# Tuning a nanobody against D-aminoacyl-tRNA deacylase

A greasy leucine sits between two glutamates on one helix of bacterial D-aminoacyl-tRNA deacylase. That helix, with nearby strands and a loop, formed the site for this nanobody design.

Target sequence: MRAVVQRVSRAEVRVEGERVARIGRGLLVLIGVSREDGEGDAVWLAEKLAGLRIFPDEAGKMGRSVLDVGGAVLTVSQFTLLGDCRKGRRPDFTGAAPAETALPLYERVNAHLREKGVRVETGVFGAHMDVELVNDGPVTLWLDSRV

Starting nanobody: QVQLVESGGGLVQAGGSLRLSCAASGRTFLIKTIGWFRQAQGKEREFVATIYRVVSIAYYTNSVKGRFTISRDDATNTVYLQMNSLKPEDTAIYYCAAQLYSSSGGEYSPSGYNYWGQGTQVTVSS

Computed backbone of the complex, before any changes:
Amino acid sequence: MRAVVQRVSRAEVRVEGERVARIGRGLLVLIGVSREDGEGDAVWLAEKLAGLRIFPDEAGKMGRSVLDVGGAVLTVSQFTLLGDCRKGRRPDFTGAAPAETALPLYERVNAHLREKGVRVETGVFGAHMDVELVNDGPVTLWLDSRV
Amino acid sequence: QVQLVESGGGLVQAGGSLRLSCAASGRTFLIKTIGWFRQAQGKEREFVATIYRVVSIAYYTNSVKGRFTISRDDATNTVYLQMNSLKPEDTAIYYCAAQLYSSSGGEYSPSGYNYWGQGTQVTVSS
Repeated sequence: MRAVVQRVSRAEVRVEGERVARIGRGLLVLIGVSREDGEGDAVWLAEKLAGLRIFPDEAGKMGRSVLDVGGAVLTVSQFTLLGDCRKGRRPDFTGAAPAETALPLYERVNAHLREKGVRVETGVFGAHMDVELVNDGPVTLWLDSRV
Repeated sequence: QVQLVESGGGLVQAGGSLRLSCAASGRTFLIKTIGWFRQAQGKEREFVATIYRVVSIAYYTNSVKGRFTISRDDATNTVYLQMNSLKPEDTAIYYCAAQLYSSSGGEYSPSGYNYWGQGTQVTVSS
């Protein structure tokens, strides 16, 4: 399971011009589910997201997690993270899980984050979404449960 | 923002069948799941079945597995509950409910559902 994680001072998702989710300080997380992913991959990603120490402490060092700072996580399903761009100019998305597989695993990440006490906001699975954010840093991480 | 209208309730003999319908309208892109709950006289509202709007994944309470089938028609934004092998214990008011993506509640609890229909009475005679 792949994710792009951005530390944000704010983020929101809009669908058809209407705001469907908004957070202040926290993480915006784009999540791509592969055909090989299972429940273990979702749990691994949720644990990493909750525990990543990328928020500044009192000394200004990245020693705080999203939980430590009382921040929120905004998750967005993004199958295009599984795009294989190594051949030609058109990405190959055949490694991405179909919607019937991807949706339960994506929801498993959200549920696990909530179980750990994280406030979770979500986009609308399968919708065309406008994702707006202010990357605070910048701080951007690539996470991959299979490496 | 979402309206739900149930239909198809009625009186049926034990062993009979009914099909409930739930037509969704309004801002239906906000809906994650559409489900059915029921409330027998003197009891709390309980989960029956739910289905995801965008995929054919459904969940059922144990007492209806194998007898009830939830389905959807995307062209009409309608969810159906096919109830077979009905028992007197299935007698209740059946409510259609919509869970939004913004909900933090679970699929199996009334608190996870943001919009509700008016209810339709199902009575199963012995």

Every structure and binding effect described here was computed, and none was measured. Numbering runs sequentially along each chain, with no antibody scheme. A script chose the edits, all in the nanobody, and each step built on the best design so far, the parent sequence.

## Step 1

Leucine 30 to tyrosine, valine 55 to lysine and serine 103 to aspartate came together. Leu30 had rested on target Val20, Val55 on target Ala99 and Leu103, and Ser103 had grazed target Arg114.

The calculation disfavored the trio and found no reliable pose. Lysine may have suited the nonpolar patch poorly, but its effect was not isolated.

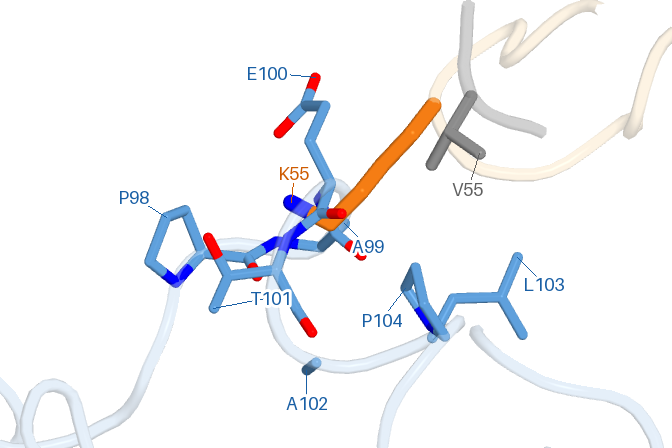
Valine 55 to lysine, overlaid on the parent's pose near target Ala99, Glu100 and Leu103, with the old side chain gray, the new one orange and the target blue. Only one of the repeated predictions is pictured each time, with dashes for its possible hydrogen bonds; some don't hold up in repeat predictions, and the text doesn't count them.

## Step 2

Serine 103 to aspartate was tried alone, at the fringe of target Arg114.

It was predicted to be harmful, leaving the pose uncertain. An acid near an arginine sounds attractive, and the contacts did not explain the loss.

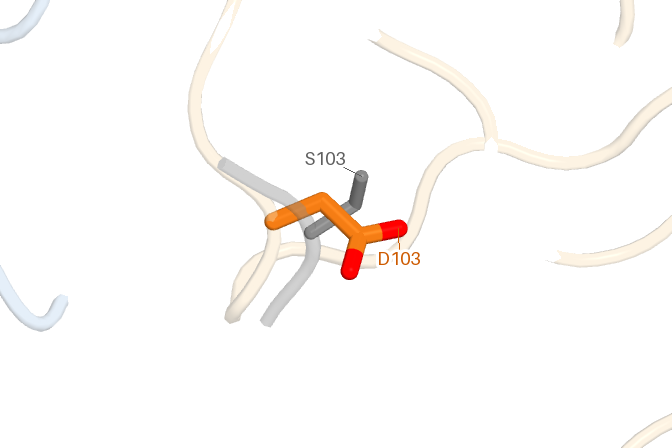
Serine 103 to aspartate, with no target residue close enough to draw.

## Step 3

The edits were leucine 30 to threonine, tyrosine 52 to phenylalanine and tyrosine 101 to tryptophan. The old residues had touched target Val20, Leu103 and Val124, respectively.

Together they were predicted to be harmless but no improvement, so the parent sequence stayed. Phe52 kept its contact, while Trp101 covered target Leu103, Val124 and Phe125 and made a backbone hydrogen bond to target Thr122. However, Thr30 lost hold of the target, and the nanobody's Glu107 approached the target's own Glu107. Gains and losses may have cancelled.

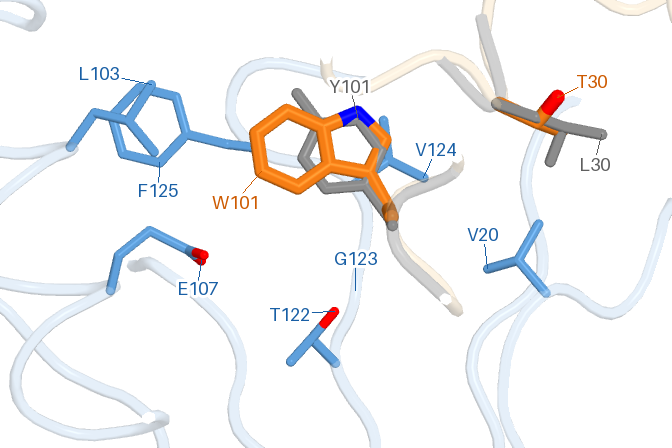
Tyrosine 101 to tryptophan and leucine 30 to threonine, with target Val20, Leu103, Val124 and Phe125.

## Step 4

Next came phenylalanine 29 to leucine, arginine 53 to leucine and valine 55 to tryptophan. Phe29 had leaned on target Val15, Arg53 had brushed target Val124, and Val55 had met target Ala99 and Leu103.

This variant underperformed in silico, with no dependable pose. Tryptophan was perhaps too bulky for valine's place against the helix.

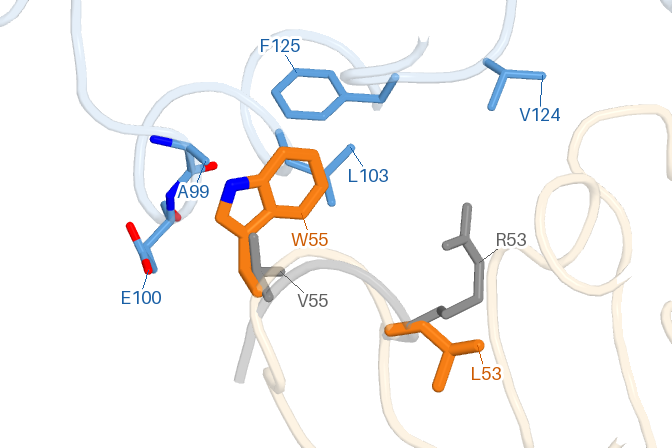
Valine 55 to tryptophan and arginine 53 to leucine, overlaid on the parent's pose near target Ala99, Leu103 and Val124.

## Step 5

Three neighbors changed: tyrosine 52 to asparagine, arginine 53 to glutamate and valine 54 to isoleucine. Tyr52 had lain against target Leu103. Arg53 had only skimmed target Val124, and Val54 target Leu103 and Phe125.

The set was predicted to be harmful, and the model could not place it confidently. Losing the ring over the leucine was one plausible cause.

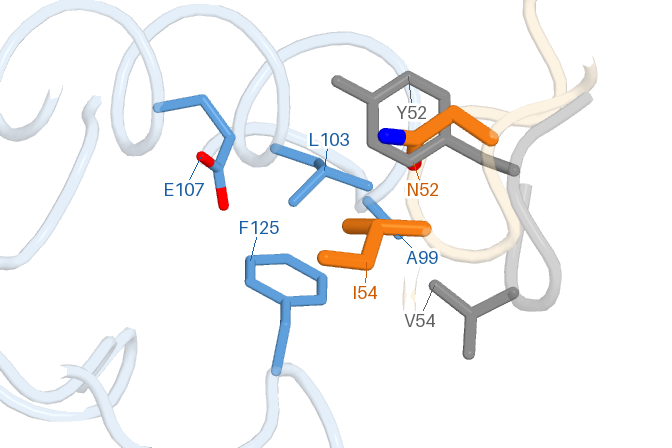
Tyrosine 52 to asparagine and valine 54 to isoleucine, overlaid on the parent's pose near target Leu103, Glu107 and Phe125.

## Step 6

This step combined phenylalanine 29 to tyrosine, tyrosine 52 to arginine and serine 103 to arginine. The originals had met target Val15, Leu103 and, faintly, Arg114.

The calculation disfavored the result, and no trustworthy pose emerged. One new arginine replaced a packing ring and the other risked repelling target Arg114, so either could have hurt.

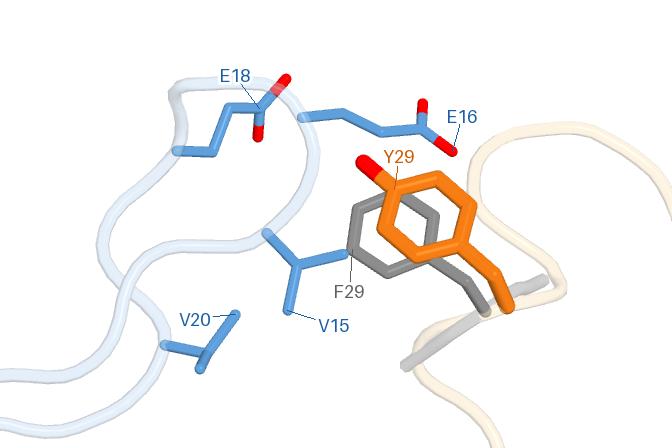
Phenylalanine 29 to tyrosine, overlaid on the parent's pose near target Val15, Glu18 and Val20.

## Step 7

Isoleucine 57 to valine joined tyrosine 101 to tryptophan and serine 109 to glutamate. Ile57 had contacted target Glu100 and Pro104, Tyr101 had contacted target Val124, and Ser109 had no stable partner.

The variant outperformed in silico by a wide margin and became the parent sequence. Val57 kept both contacts and Glu109 made none. Trp101 again spanned target Leu103, Val124 and Phe125, with its backbone bonded to target Thr122. Elsewhere, Tyr52 reached target Glu107 and Ser104 settled against target Arg114.

The larger ring probably filled the hydrophobic patch better, although step 3 showed that it did not guarantee a gain.

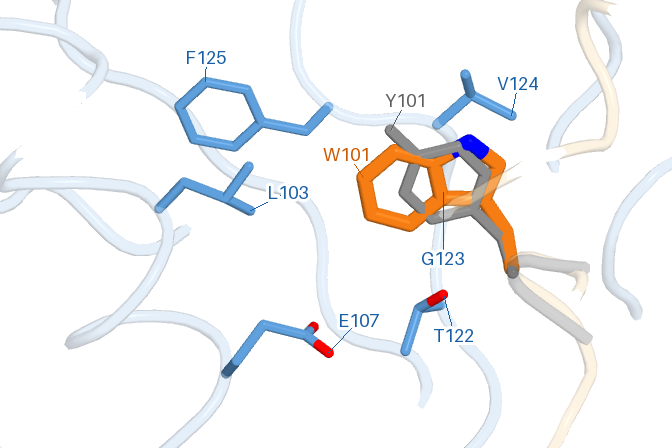
Tyrosine 101 to tryptophan, with target Leu103, Thr122, Val124 and Phe125.

## Step 8

The only edit was serine 104 to glutamine, where the serine had rested on target Arg114.

It was predicted to be helpful and was carried forward. Gln104 formed hydrogen bonds to target Arg114 and to the backbone of target Val120. Its longer side chain, which can both donate and accept hydrogen bonds, likely bridged partners that serine could not.

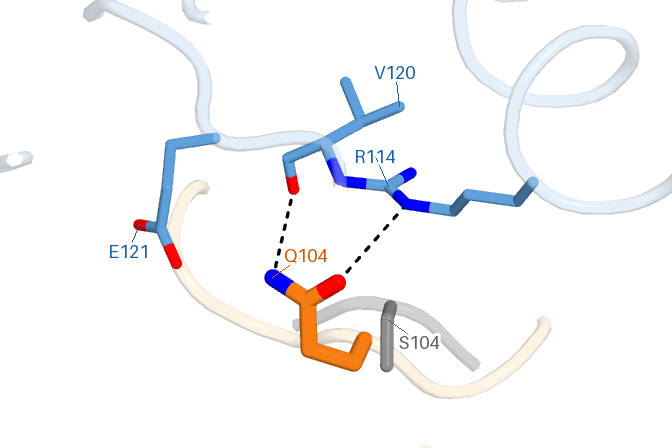
Serine 104 to glutamine, with target Arg114, Val120 and Glu121.

## Step 9

Arginine 27 to threonine accompanied tyrosine 52 to phenylalanine and serine 102 to phenylalanine. Arg27 had formed a salt bridge with target Glu18, Tyr52 had covered target Leu103 and Glu107, and Ser102 had no regular contact.

The calculation strongly disfavored this set. Phe52 held its contacts, Phe102 found target Val20, and Phe29 gained target Glu16. But Thr27 hardly reached target Glu18, and Gln104 lost its bond to target Arg114. The added packing apparently could not repay two lost polar links.

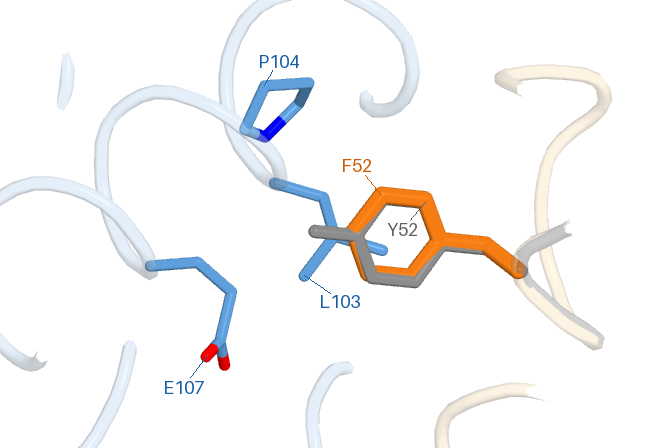
Tyrosine 52 to phenylalanine, with target Leu103, Pro104 and Glu107.

## Step 10

The edits were leucine 30 to glycine, valine 55 to glycine and tryptophan 101 to tyrosine. Leu30 had grazed target Glu18 and Val20, Val55 had pressed on target Ala99 and Glu100, and Trp101 had filled the patch around target Val124.

The variant underperformed badly in silico and had no credible pose. Shrinking three side chains probably removed too much packing, and glycines may have loosened the loops.

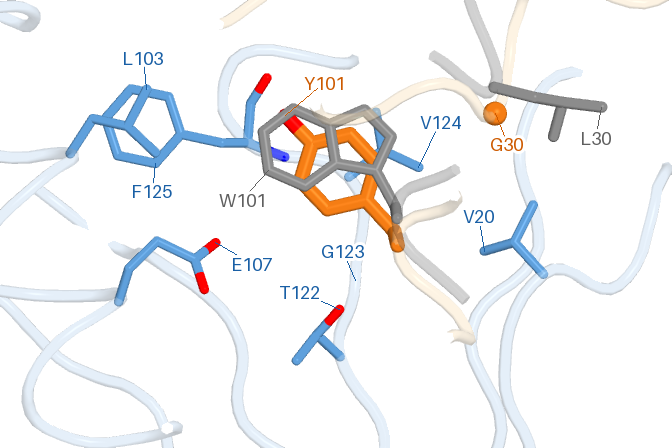
Tryptophan 101 to tyrosine and leucine 30 to glycine, with target Val20, Leu103, Val124 and Phe125.

## Step 11

Tyrosine 52 to histidine came with valine 55 to aspartate and glutamine 104 to leucine. Tyr52 had touched target Leu103 and Glu107, Val55 target Ala99 and Glu100, and Gln104 had bonded to target Arg114 and Val120.

These edits were predicted to be very harmful, and the pose was unresolved. Aspartate may have repelled target Glu100, and leucine's side chain cannot form hydrogen bonds.

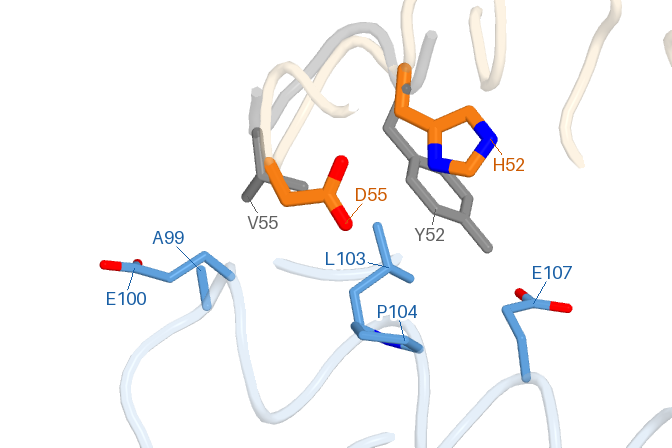
Valine 55 to aspartate and tyrosine 52 to histidine, with target Ala99, Glu100, Leu103 and Glu107.

## Step 12

This step made three edits: leucine 30 to isoleucine, tyrosine 52 to methionine and serine 102 to tyrosine. Leu30 had lightly touched target Glu18 and Val20, Tyr52 had sat on target Leu103 and Glu107, and Ser102 had lacked a steady partner.

They were heavily disfavored by the calculation, with no convincing pose. Flexible methionine may have been a poor substitute for a flat ring. As in step 9, bulk at position 102 was also a suspect.

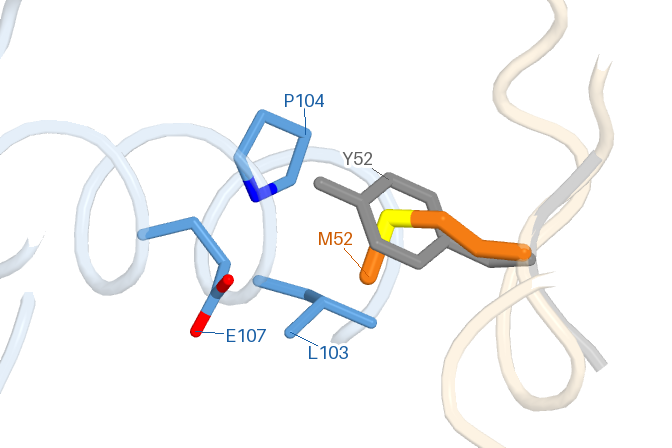
Tyrosine 52 to methionine, overlaid on the parent's pose near target Leu103, Pro104 and Glu107.

## Step 13

Lysine 32 to glutamate was combined with tyrosine 52 to arginine and tyrosine 59 to tryptophan. Lys32 had formed a salt bridge with target Glu107, Tyr52 had covered that residue and target Leu103, and Tyr59 had brushed target Pro104.

In silico, the variant underperformed severely and could not be placed reliably. Reversing the charge at position 32 likely turned attraction into repulsion, though the ring at 52 was lost too.

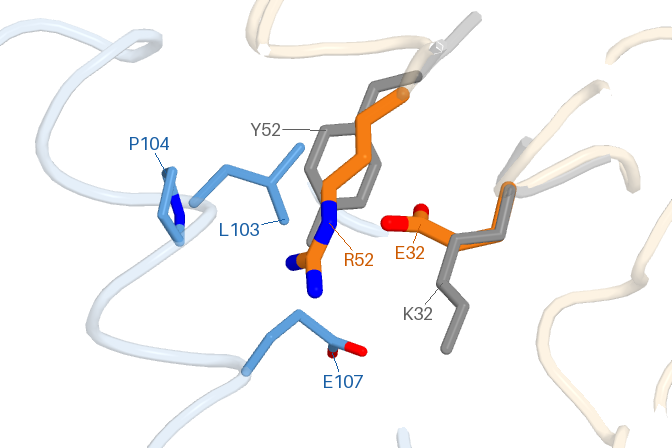
Tyrosine 52 to arginine and lysine 32 to glutamate, overlaid on the parent's pose near target Leu103, Pro104 and Glu107.

## Step 14

Tyrosine 52 to phenylalanine was tried with serine 56 to proline and glutamate 107 to proline. Tyr52 had packed against target Leu103 and Glu107, while the other two had no lasting contacts.

The calculation favored this set, making it the parent sequence. Phe52 kept both contacts, suggesting that the hydroxyl was dispensable. Pro56 gained packing on target Glu100, and Pro107 made no steady contact. The prolines may have stiffened their loops, and one removed an acid that had neared target Glu107 in step 3, but no single edit could be credited.

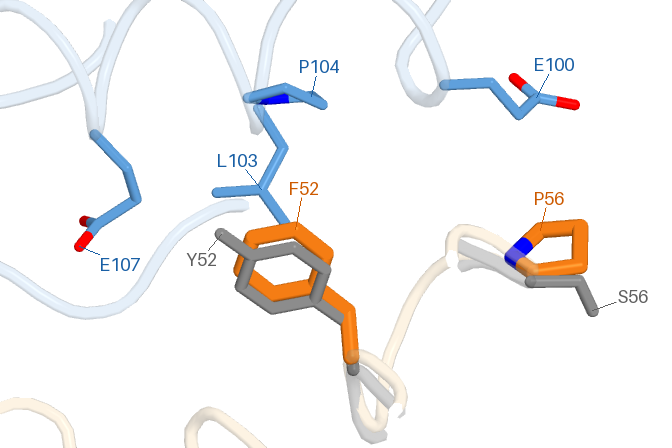
Tyrosine 52 to phenylalanine and serine 56 to proline, with target Glu100, Leu103 and Glu107.

## Step 15

The edits were valine 57 to isoleucine, tryptophan 101 to tyrosine and serine 102 to glycine. Val57 had rested on target Glu100. Trp101 had covered target Leu103, Val124 and Phe125 and bonded to target Thr122, while Ser102 had no firm contact.

The combination was predicted to be harmful and was dropped. Gly102 took over the backbone bond and Leu30 packed on target Val20. However, Ile57 only grazed target Glu100, and although Tyr101 kept target Val124 and Phe125, both it and Val55 lost target Leu103. Uncovering that leucine probably contributed.

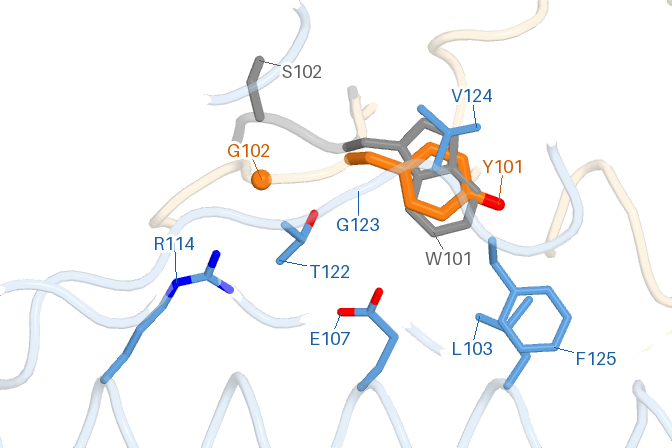
Tryptophan 101 to tyrosine and serine 102 to glycine, with target Leu103, Thr122, Val124 and Phe125.

## What this target wants

The best design came from step 14 and carried the edits of steps 7, 8 and 14. It far outperformed the start in silico, with a confidently predicted interface.

Final nanobody: QVQLVESGGGLVQAGGSLRLSCAASGRTFLIKTIGWFRQAQGKEREFVATIFRVVPVAYYTNSVKGRFTISRDDATNTVYLQMNSLKPEDTAIYYCAAQLWSSQGGPYEPSGYNYWGQGTQVTVSS

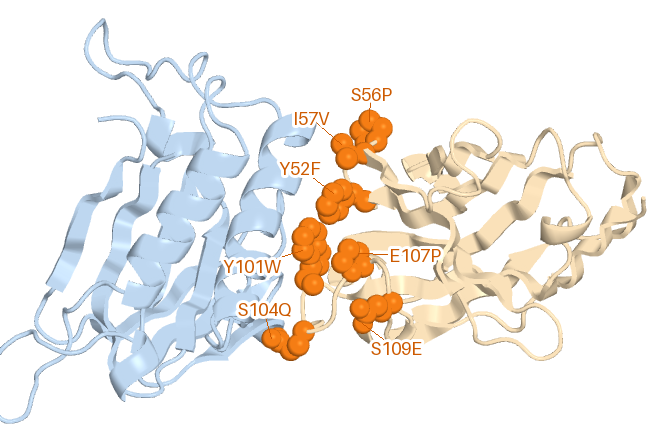
The final complex, with the target pale blue, the nanobody pale orange and side chains that differ from the start as orange spheres.

The predictions favored surrounding target Leu103 with nonpolar side chains: a phenylalanine or tyrosine ring at nanobody position 52, a compact valine at 55, and tryptophan at 101, which also covered target Val124 and Phe125. Pro56 and Val57 packed against target Glu100, and Phe29 against target Val15.

Around that core, they favored matched polar partners: Arg27 for target Glu18, Lys32 for target Glu107, and Gln104 for target Arg114 and the Val120 backbone. Gln104 was the only gain traced to a single edit.

Aspartate at nanobody position 103 was disfavored on its own. The other warnings came from combined edits and were less certain: avoid charge, bulk or glycine at 55, large rings at 102, charge at 103 generally, giving up the tyrosine or phenylalanine at 52, shrinking Trp101, and breaking either salt bridge.